The target is a BolA-like protein from Meloidogyne.

Target sequence: MSSDNLQTESILKLLRGQFPEENGDVVKVEDISGGCGAMFKVSVESTQFEGIPKVKQHKMINEVLKKEIKEMHGIVIETKPLKK

Starting nanobody, numbered sequentially along the chain: QVQLQESGGGLVQAGGSLRLSCAASGRTSSTKAVGWFRQAPGKEREFVAAILFRFDVEKYVDSVKGRFTISRDNSKNTVYLEMNSLKPEDTAVYYCGASDSNVFNKMTVRRINYWGQGTQVTVSS

Computed backbone of the complex, before any changes:
């Protein structure tokens, strides 16, 4: 099961490459398909989102995960700008 | 190596407009973002605007939102800063800078890999 499916750890690593925790960014990933690796909820809070529209914030997530999303049944994206 | 050349600065009355250009040459394929910064006499160089190539995202400091527009012409390796409704407080030397990083948590001078020489913008009251 876990070896054949996308894993939260793999998705988390990709997101943390763009949204590093050492810069104060917060990244959370949850498998919402009962552990089957088919559907994920991703949540990113970042100063990189400051001053850009929500649609573009979501497009950034889609661009980071564009290969992985093709293998998913669904994705829920949440973004929050952080002020520094 | 990347070389950046600013142009378009000058003297303009308050309320006027200027368009700055940042022409890039050399090995530009590694460049992920271009930003405009400015430095007024006695002050530190501050962020003004940036365009992030991978995500097609523009960022601005609050004091210029709605007045300044950053844009890119890929065919000419040139980034523009269109400055409208200029105010005396916009007076500064404007620098363009190129970054090799897609990560933009802080748009500071330390994240810039290559700088232009600067172009003076003076806004008279």

All structures and outcomes here are computational predictions, not measurements.

Round 1. Would the binder edits R54L, F55Y, D56G and N105L together tighten or loosen the predicted grip on the target?

Prediction: Loosen it greatly. Originally, R54 forms a salt bridge with target E63, F55 rests against Q18, M60, E63 and V64, and the D56 backbone hydrogen-bonds to K56. In CDR3, N105 hydrogen-bonds to target N23, D25, T47 and Q48, which leucine's side chain cannot do. The variant has no reliable placement, and no single edit can be blamed. The starting design remains the baseline.

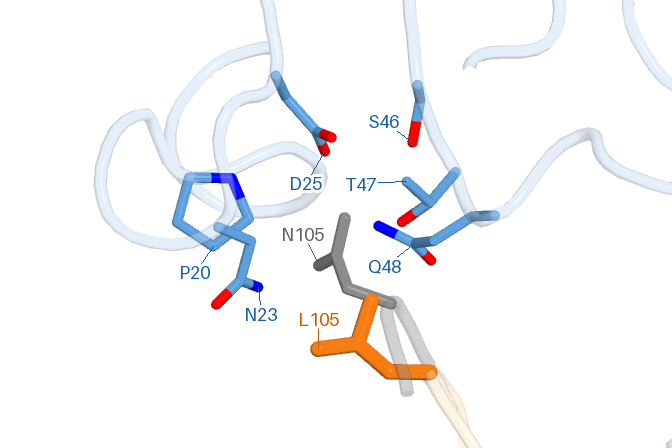
N105L near target N23, D25, T47 and Q48, with the old side chain gray, the new one orange and target residues blue. Here and below, any dashes link polar atoms that lie close in one sampled model; the discussion ignores those that don't recur across predictions.

Round 2. Does E58M enhance predicted binding?

Prediction: Yes, it enhances binding. This CDR2 edit gives up a salt bridge with target K56, and methionine finds no lasting partner. The binder shifts: R54 trades its salt bridge with target E63 for contact with V64, while binder L52 and V57 settle against Q48. The benefit may come from this repositioning. E58M joins the baseline.

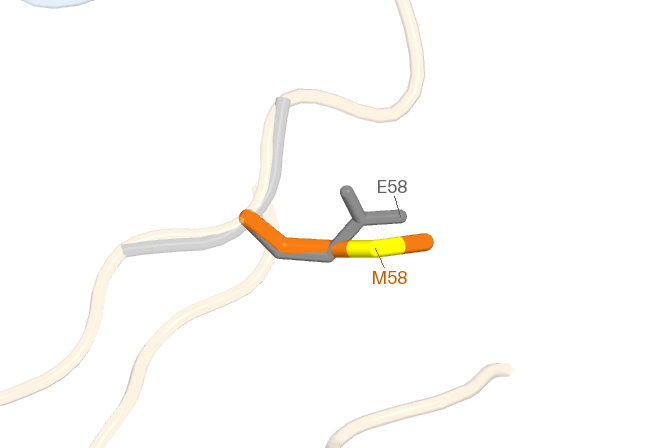
E58M, with no target residue close enough to draw.

Round 3. Does the variant with F55Y and F104Y gain or lose predicted affinity against the baseline?

Prediction: It loses a great deal. Binder F55 lies against target M60 and V64, and F104 bonds through its backbone to N23. An added hydroxyl might suit the greasy patch around F55 poorly, but either edit could explain why the pose becomes uncertain.

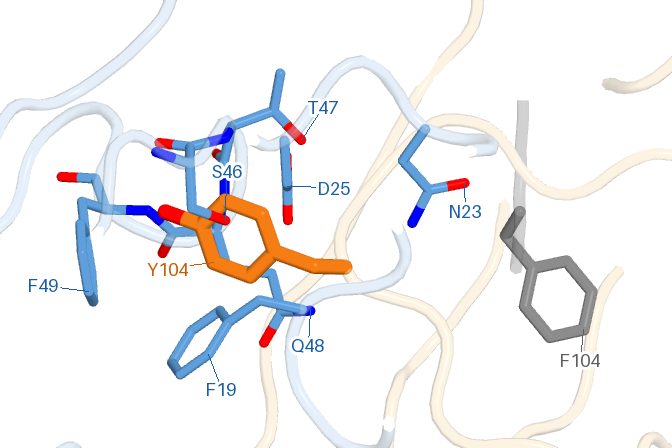
F104Y near target N23, D25, T47 and Q48.

Round 4. Could you assess whether F104G makes a better or a worse binder?

Prediction: A worse binder. The backbone bond to target N23 gives way to glancing contact with N23 and T47. Binder V103 also leaves target P20 and E22, and new contacts from N105 and R111 apparently fail to compensate. Glycine may make CDR3 too flexible.

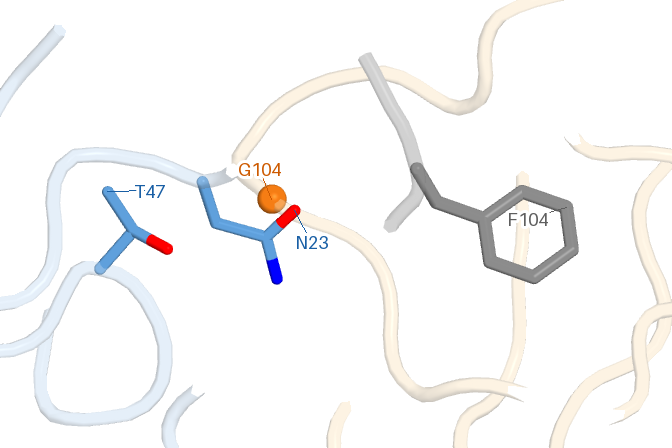
F104G near target N23 and T47.

Round 5. How about K59Q: good idea or bad idea for predicted binding?

Prediction: Bad idea here; binding drops sharply, with no dependable pose. Binder K59, in CDR2, hydrogen-bonds to the backbone of target T47 and forms a salt bridge with E50. Glutamine is shorter and neutral, and this particular arrangement may depend on lysine's reach and charge.

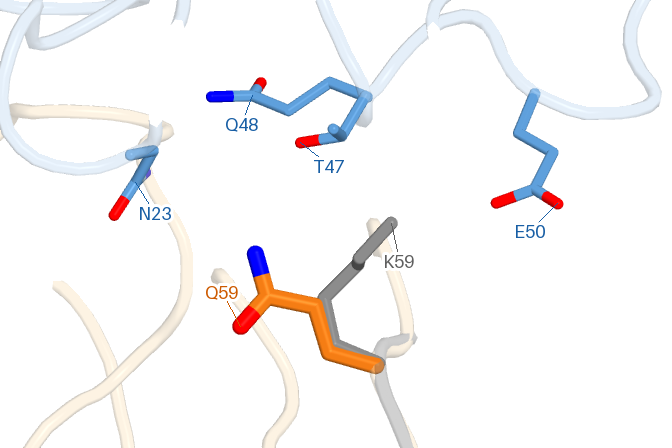
K59Q near target T47, Q48 and E50.

Round 6. Which word fits the predicted binding of L52F: stronger or weaker?

Prediction: Weaker, by far. Leucine in CDR2 rests against target Q48, whereas phenylalanine holds no stable contact. The binder moves, gaining some CDR3 contacts but losing K59's links to target T47 and E50. The ring may be too bulky for the earlier fit.

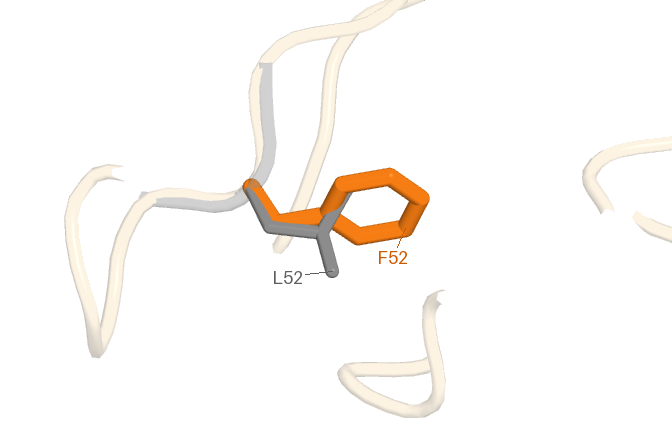
L52F, with no target residue within drawing range.

Round 7. Would N102V, F104Y, N105K and R111K tighten or loosen the modelled grip?

Prediction: Loosen it severely. These CDR3 positions hold one stretch of the target: N102 hydrogen-bonds to the G17 backbone, F104 to N23 and N105 to the E22 backbone, while R111 pairs with E22's charge. Changing them together leaves no trustworthy pose and no identifiable culprit.

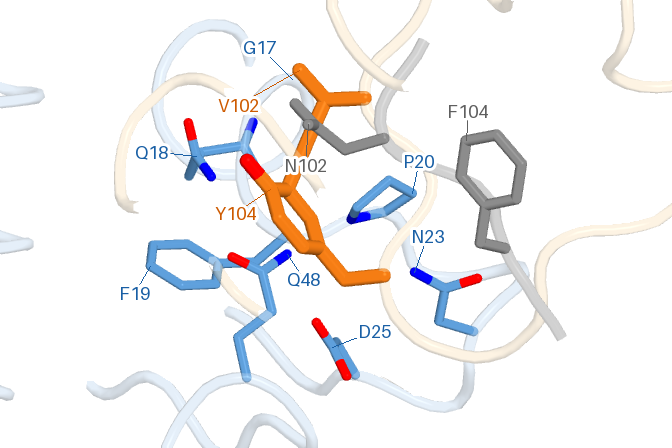
F104Y and N102V near target G17, Q18, P20 and N23.

Round 8. Do N102D and N105Y enhance predicted binding?

Prediction: No, they reduce it greatly. Both binder asparagines donate hydrogen bonds to the target backbone, at G17 and E22. Aspartate cannot donate that bond and tyrosine needs more room, which may unsettle this arrangement. The model cannot place the variant with confidence.

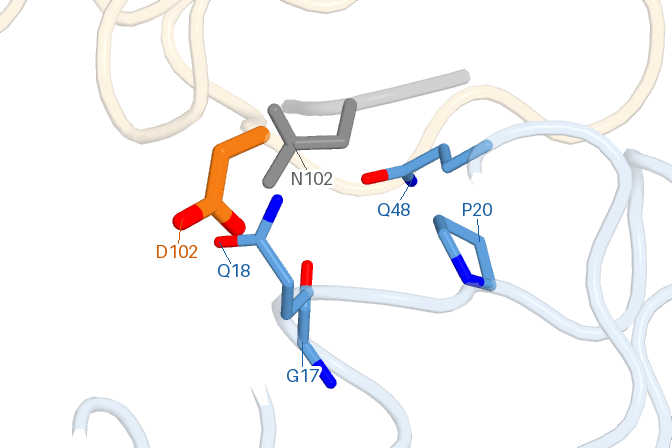
N102D near target G17, Q18 and P20.

Round 9. Is predicted affinity gained or lost with L52N, K59R, F104W and R111P?

Prediction: Much is lost, and no clear pose emerges. The edits disturb binder residues that contact target Q48, E50, N23 and E22, respectively. Proline removes R111's charge and constrains the loop, but its share of the loss is unknown.

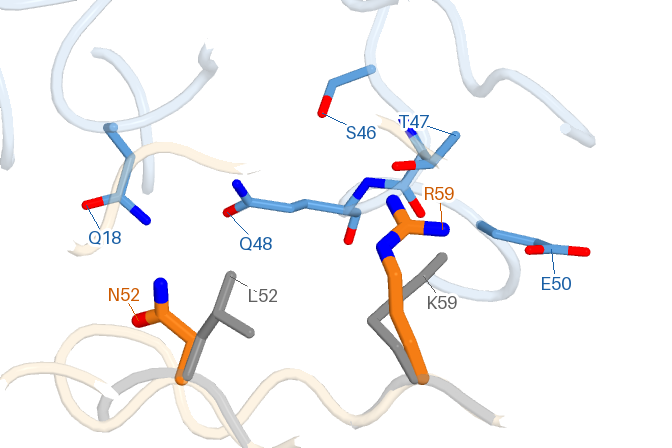
K59R and L52N near target T47, Q48 and E50.

Round 10. Would you expect R54G with N102F to make a better or a worse binder?

Prediction: A much worse binder, without a credible pose. Glycine removes the side chain that reaches target V64 and the E63 backbone. Phenylalanine cannot reproduce N102's hydrogen bond to target G17. Both loops may lose an anchor.

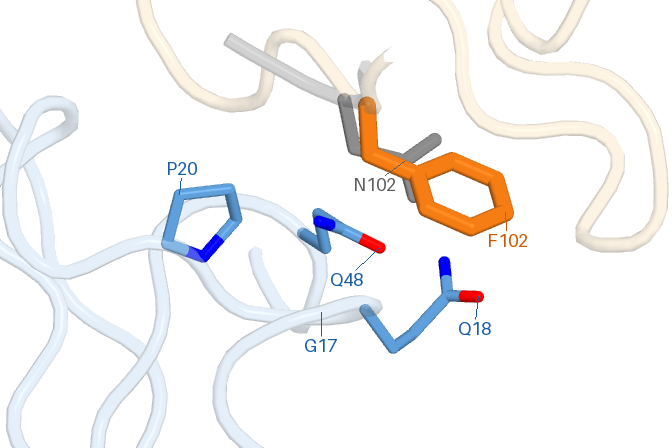
N102F near target G17, Q18 and P20.

Round 11. V103S with N105Y: good idea or bad idea for predicted binding?

Prediction: Good idea; affinity rises. Binder V103 lay against target P20 and E22, while serine only grazes Q18 and Q48. In place of N105's bond to the E22 backbone, tyrosine nestles among target P20, N23, D25 and Q48 and hydrogen-bonds to D25, S46 and T47. The pose shifts, restoring binder R54's salt bridge with E63.

N105Y also appeared in round 8, so its partner edit evidently matters; the small serine may let the loop rearrange. Both edits join the baseline.

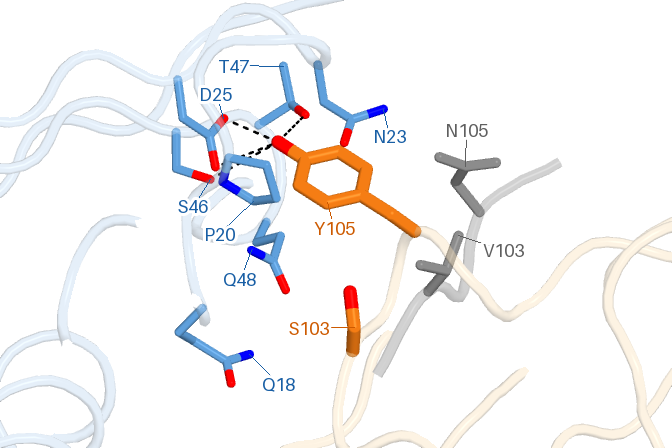
N105Y and V103S near target Q18, P20, N23, D25, S46, T47 and Q48.

Round 12. With M58Y, N102Q, F104Y and Y105N, is predicted binding stronger or weaker?

Prediction: Far weaker, with the pose in doubt. Binder M58 only brushes target I52 and N102 bonds through its backbone to Q18, but F104 now sits against Q48 and I52. Losing Y105's broad contact is a plausible cause, though the other edits may contribute.

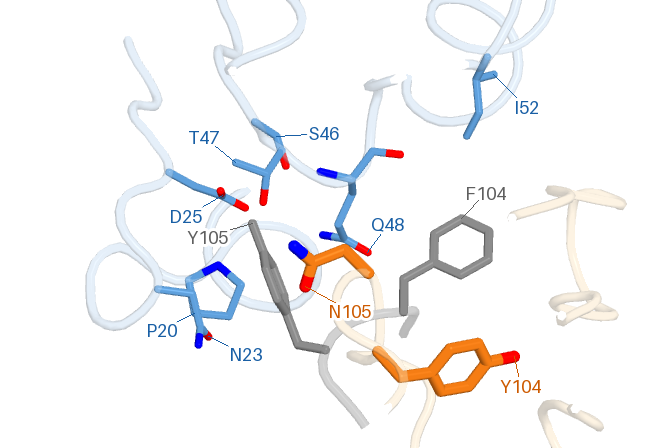
Y105N and F104Y near target D25, T47, Q48 and I52.

Round 13. Would T31I, K59Q, N102D and K106A tighten or loosen the predicted grip?

Prediction: Tighten it. Binder K59 touched target I52 and bonded to the T47 backbone; glutamine bonds to the backbones of T47, Q48 and E50. Unlike in round 5, lysine had no salt bridge to lose, which may explain the difference.

Binder position 102 keeps its backbone bond to Q18, and positions 31 and 106 make no steady contact before or after. Binder S103 gains a hydrogen bond to Q48, and framework K65 pairs with target E50, although D62 brings a like charge nearby and D56 loses a salt bridge with K56. No edit earns sole credit, and all join the baseline.

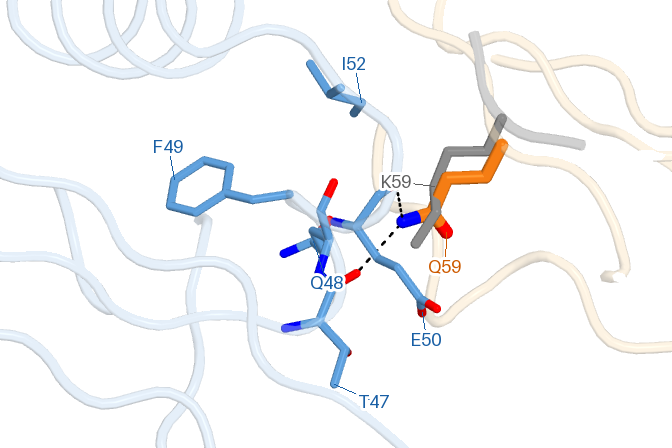
K59Q near target T47, Q48, E50 and I52.

Round 14. Do F55L, D102L, S103Y and Y105G enhance predicted binding?

Prediction: No, they reduce it sharply, leaving no convincing pose. The binder gives up the rings facing target M60 and V64 and the pocket around D25. It also replaces the residues bonded to target Q18 and Q48. Any of these changes could matter.

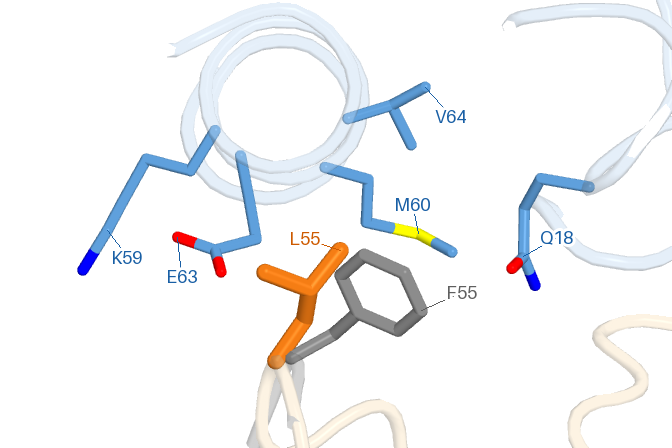
F55L near target Q18, M60, E63 and V64.

Round 15. Do Q59K, D102S, S103L and Y105N gain or lose predicted affinity?

Prediction: They lose heavily, and the placement is unreliable. Lysine and asparagine served in earlier designs, but here they replace Q59's bonds to the target backbone and Y105's pocket contacts. Leucine also lacks the hydroxyl that S103 offers target Q48.

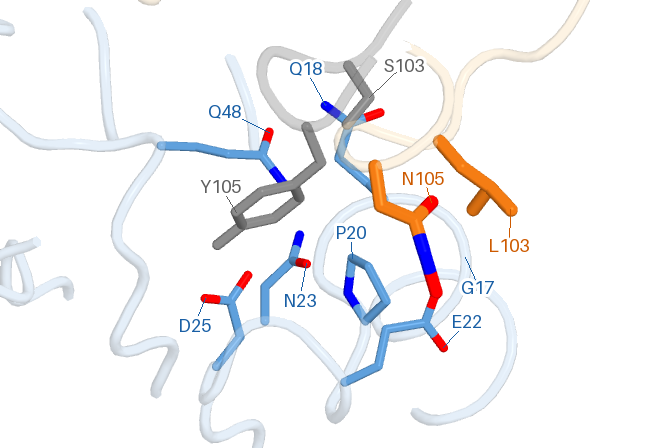
Y105N and S103L near target P20, N23, D25 and Q48.

Round 16. Can you judge whether L52M with Y105F makes a better or a worse binder?

Prediction: A far worse binder, with no assured pose. Binder L52 hardly reaches target Q48, whereas Y105 hydrogen-bonds to D25, S46 and T47. Phenylalanine keeps the ring but lacks the hydroxyl, suggesting that this group matters, though L52M cannot be excluded.

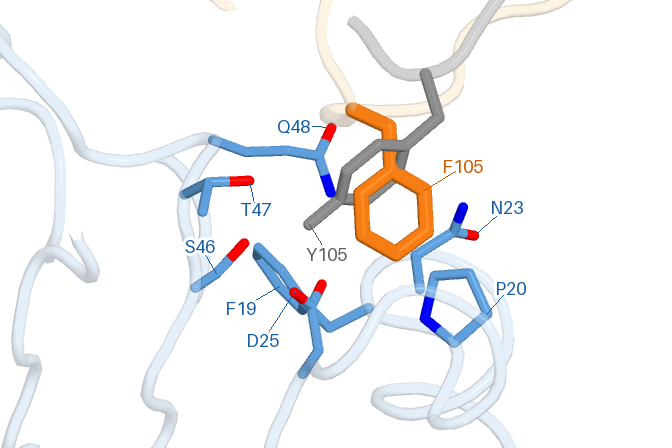
Y105F near target D25, S46 and T47.

Round 17. And S103Q: good idea or bad idea for predicted binding?

Prediction: Bad idea; binding drops steeply and the pose becomes doubtful. Serine hydrogen-bonds to target Q48. Glutamine is also polar but longer, so space is probably tight, consistent with the variants carrying tyrosine or leucine here.

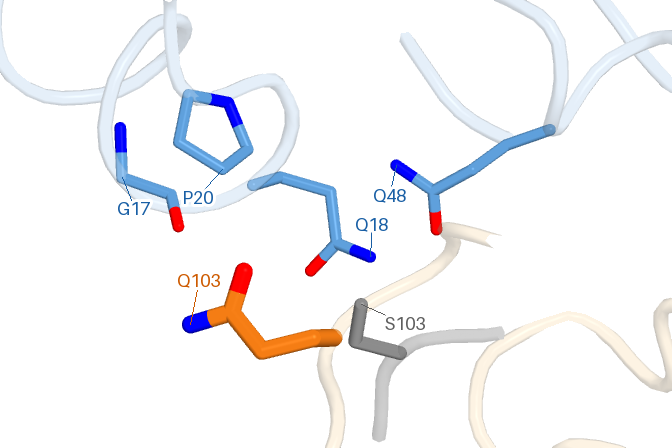
S103Q near target Q18, P20 and Q48.

Round 18. Is the modelled binding of Y105M stronger or weaker?

Prediction: Much weaker, with no firm placement. This edit isolates the tyrosine. Flexible methionine offers neither a flat ring against target P20 nor a hydroxyl for the polar groups around D25, and the pocket seems to favor having both.

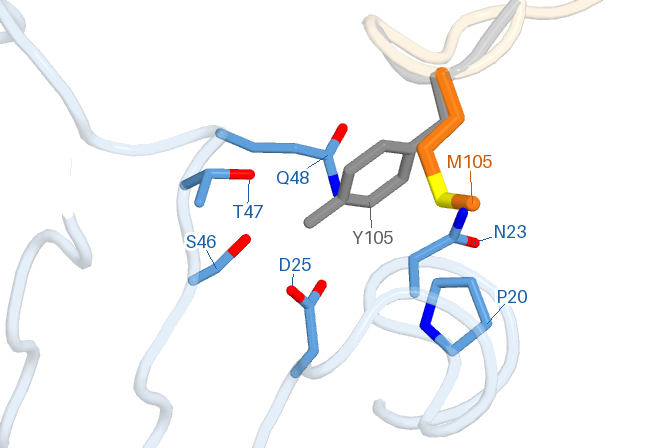
Y105M near target P20, N23, D25, S46 and T47.

Round 19. Would D102H tighten or loosen the predicted grip?

Prediction: Neither, likely. Both residues hydrogen-bond to target Q18 through the binder's backbone, which may explain the tolerance. The baseline keeps aspartate.

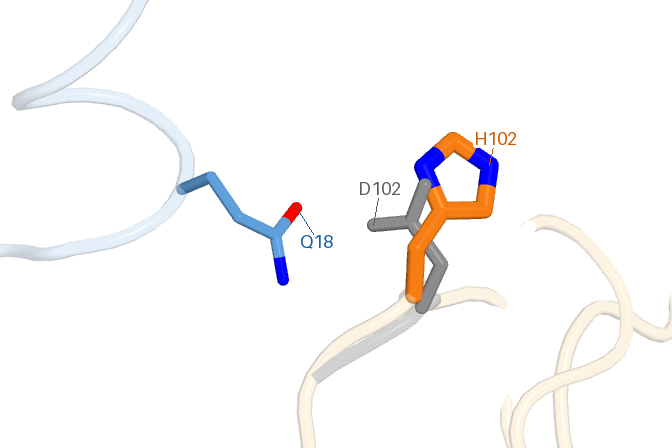
D102H near target Q18.

The best design comes from round 13 and carries T31I, E58M, K59Q, N102D, V103S, N105Y and K106A. It has a confidently modelled interface and is predicted to bind far better than the start.

Final sequence: QVQLQESGGGLVQAGGSLRLSCAASGRTSSIKAVGWFRQAPGKEREFVAAILFRFDVMQYVDSVKGRFTISRDNSKNTVYLEMNSLKPEDTAVYYCGASDSDSFYAMTVRRINYWGQGTQVTVSS

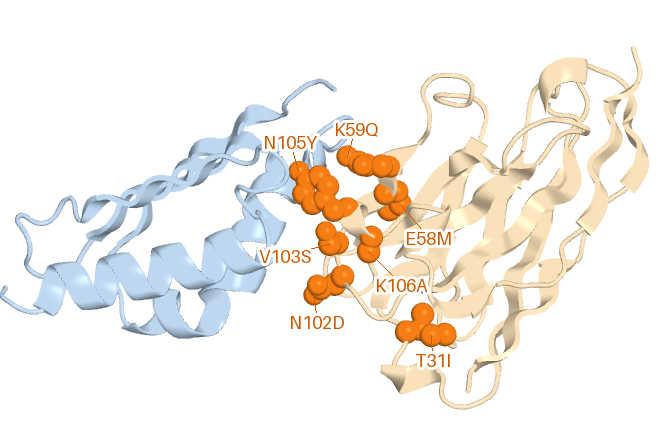
The final complex, with the target pale blue, the binder pale orange and side chains that differ from the start as orange spheres.

The predictions favor a binder that grips this target with both CDR2 and CDR3. In CDR2, positively charged R54 pairs with target E63, hydrophobic F55 and V57 cover the patch around M60, and the D56 backbone bonds to K56. Neutral, polar Q59 follows the target backbone at T47, Q48 and E50, with framework K65 also reaching E50.

In CDR3, they favor tyrosine at 105 for the pocket around target D25, S46 and T47, small polar serine at 103 beside Q48, and phenylalanine at 104 against Q48 and I52. Binder position 102 accepts aspartate or histidine.

They argue against enlarging 103, replacing Y105 and, in the earlier pose, using phenylalanine at 52 or glycine at 104. These preferences depend on context: K59Q is predicted to weaken binding sharply in one design, yet belongs to the best.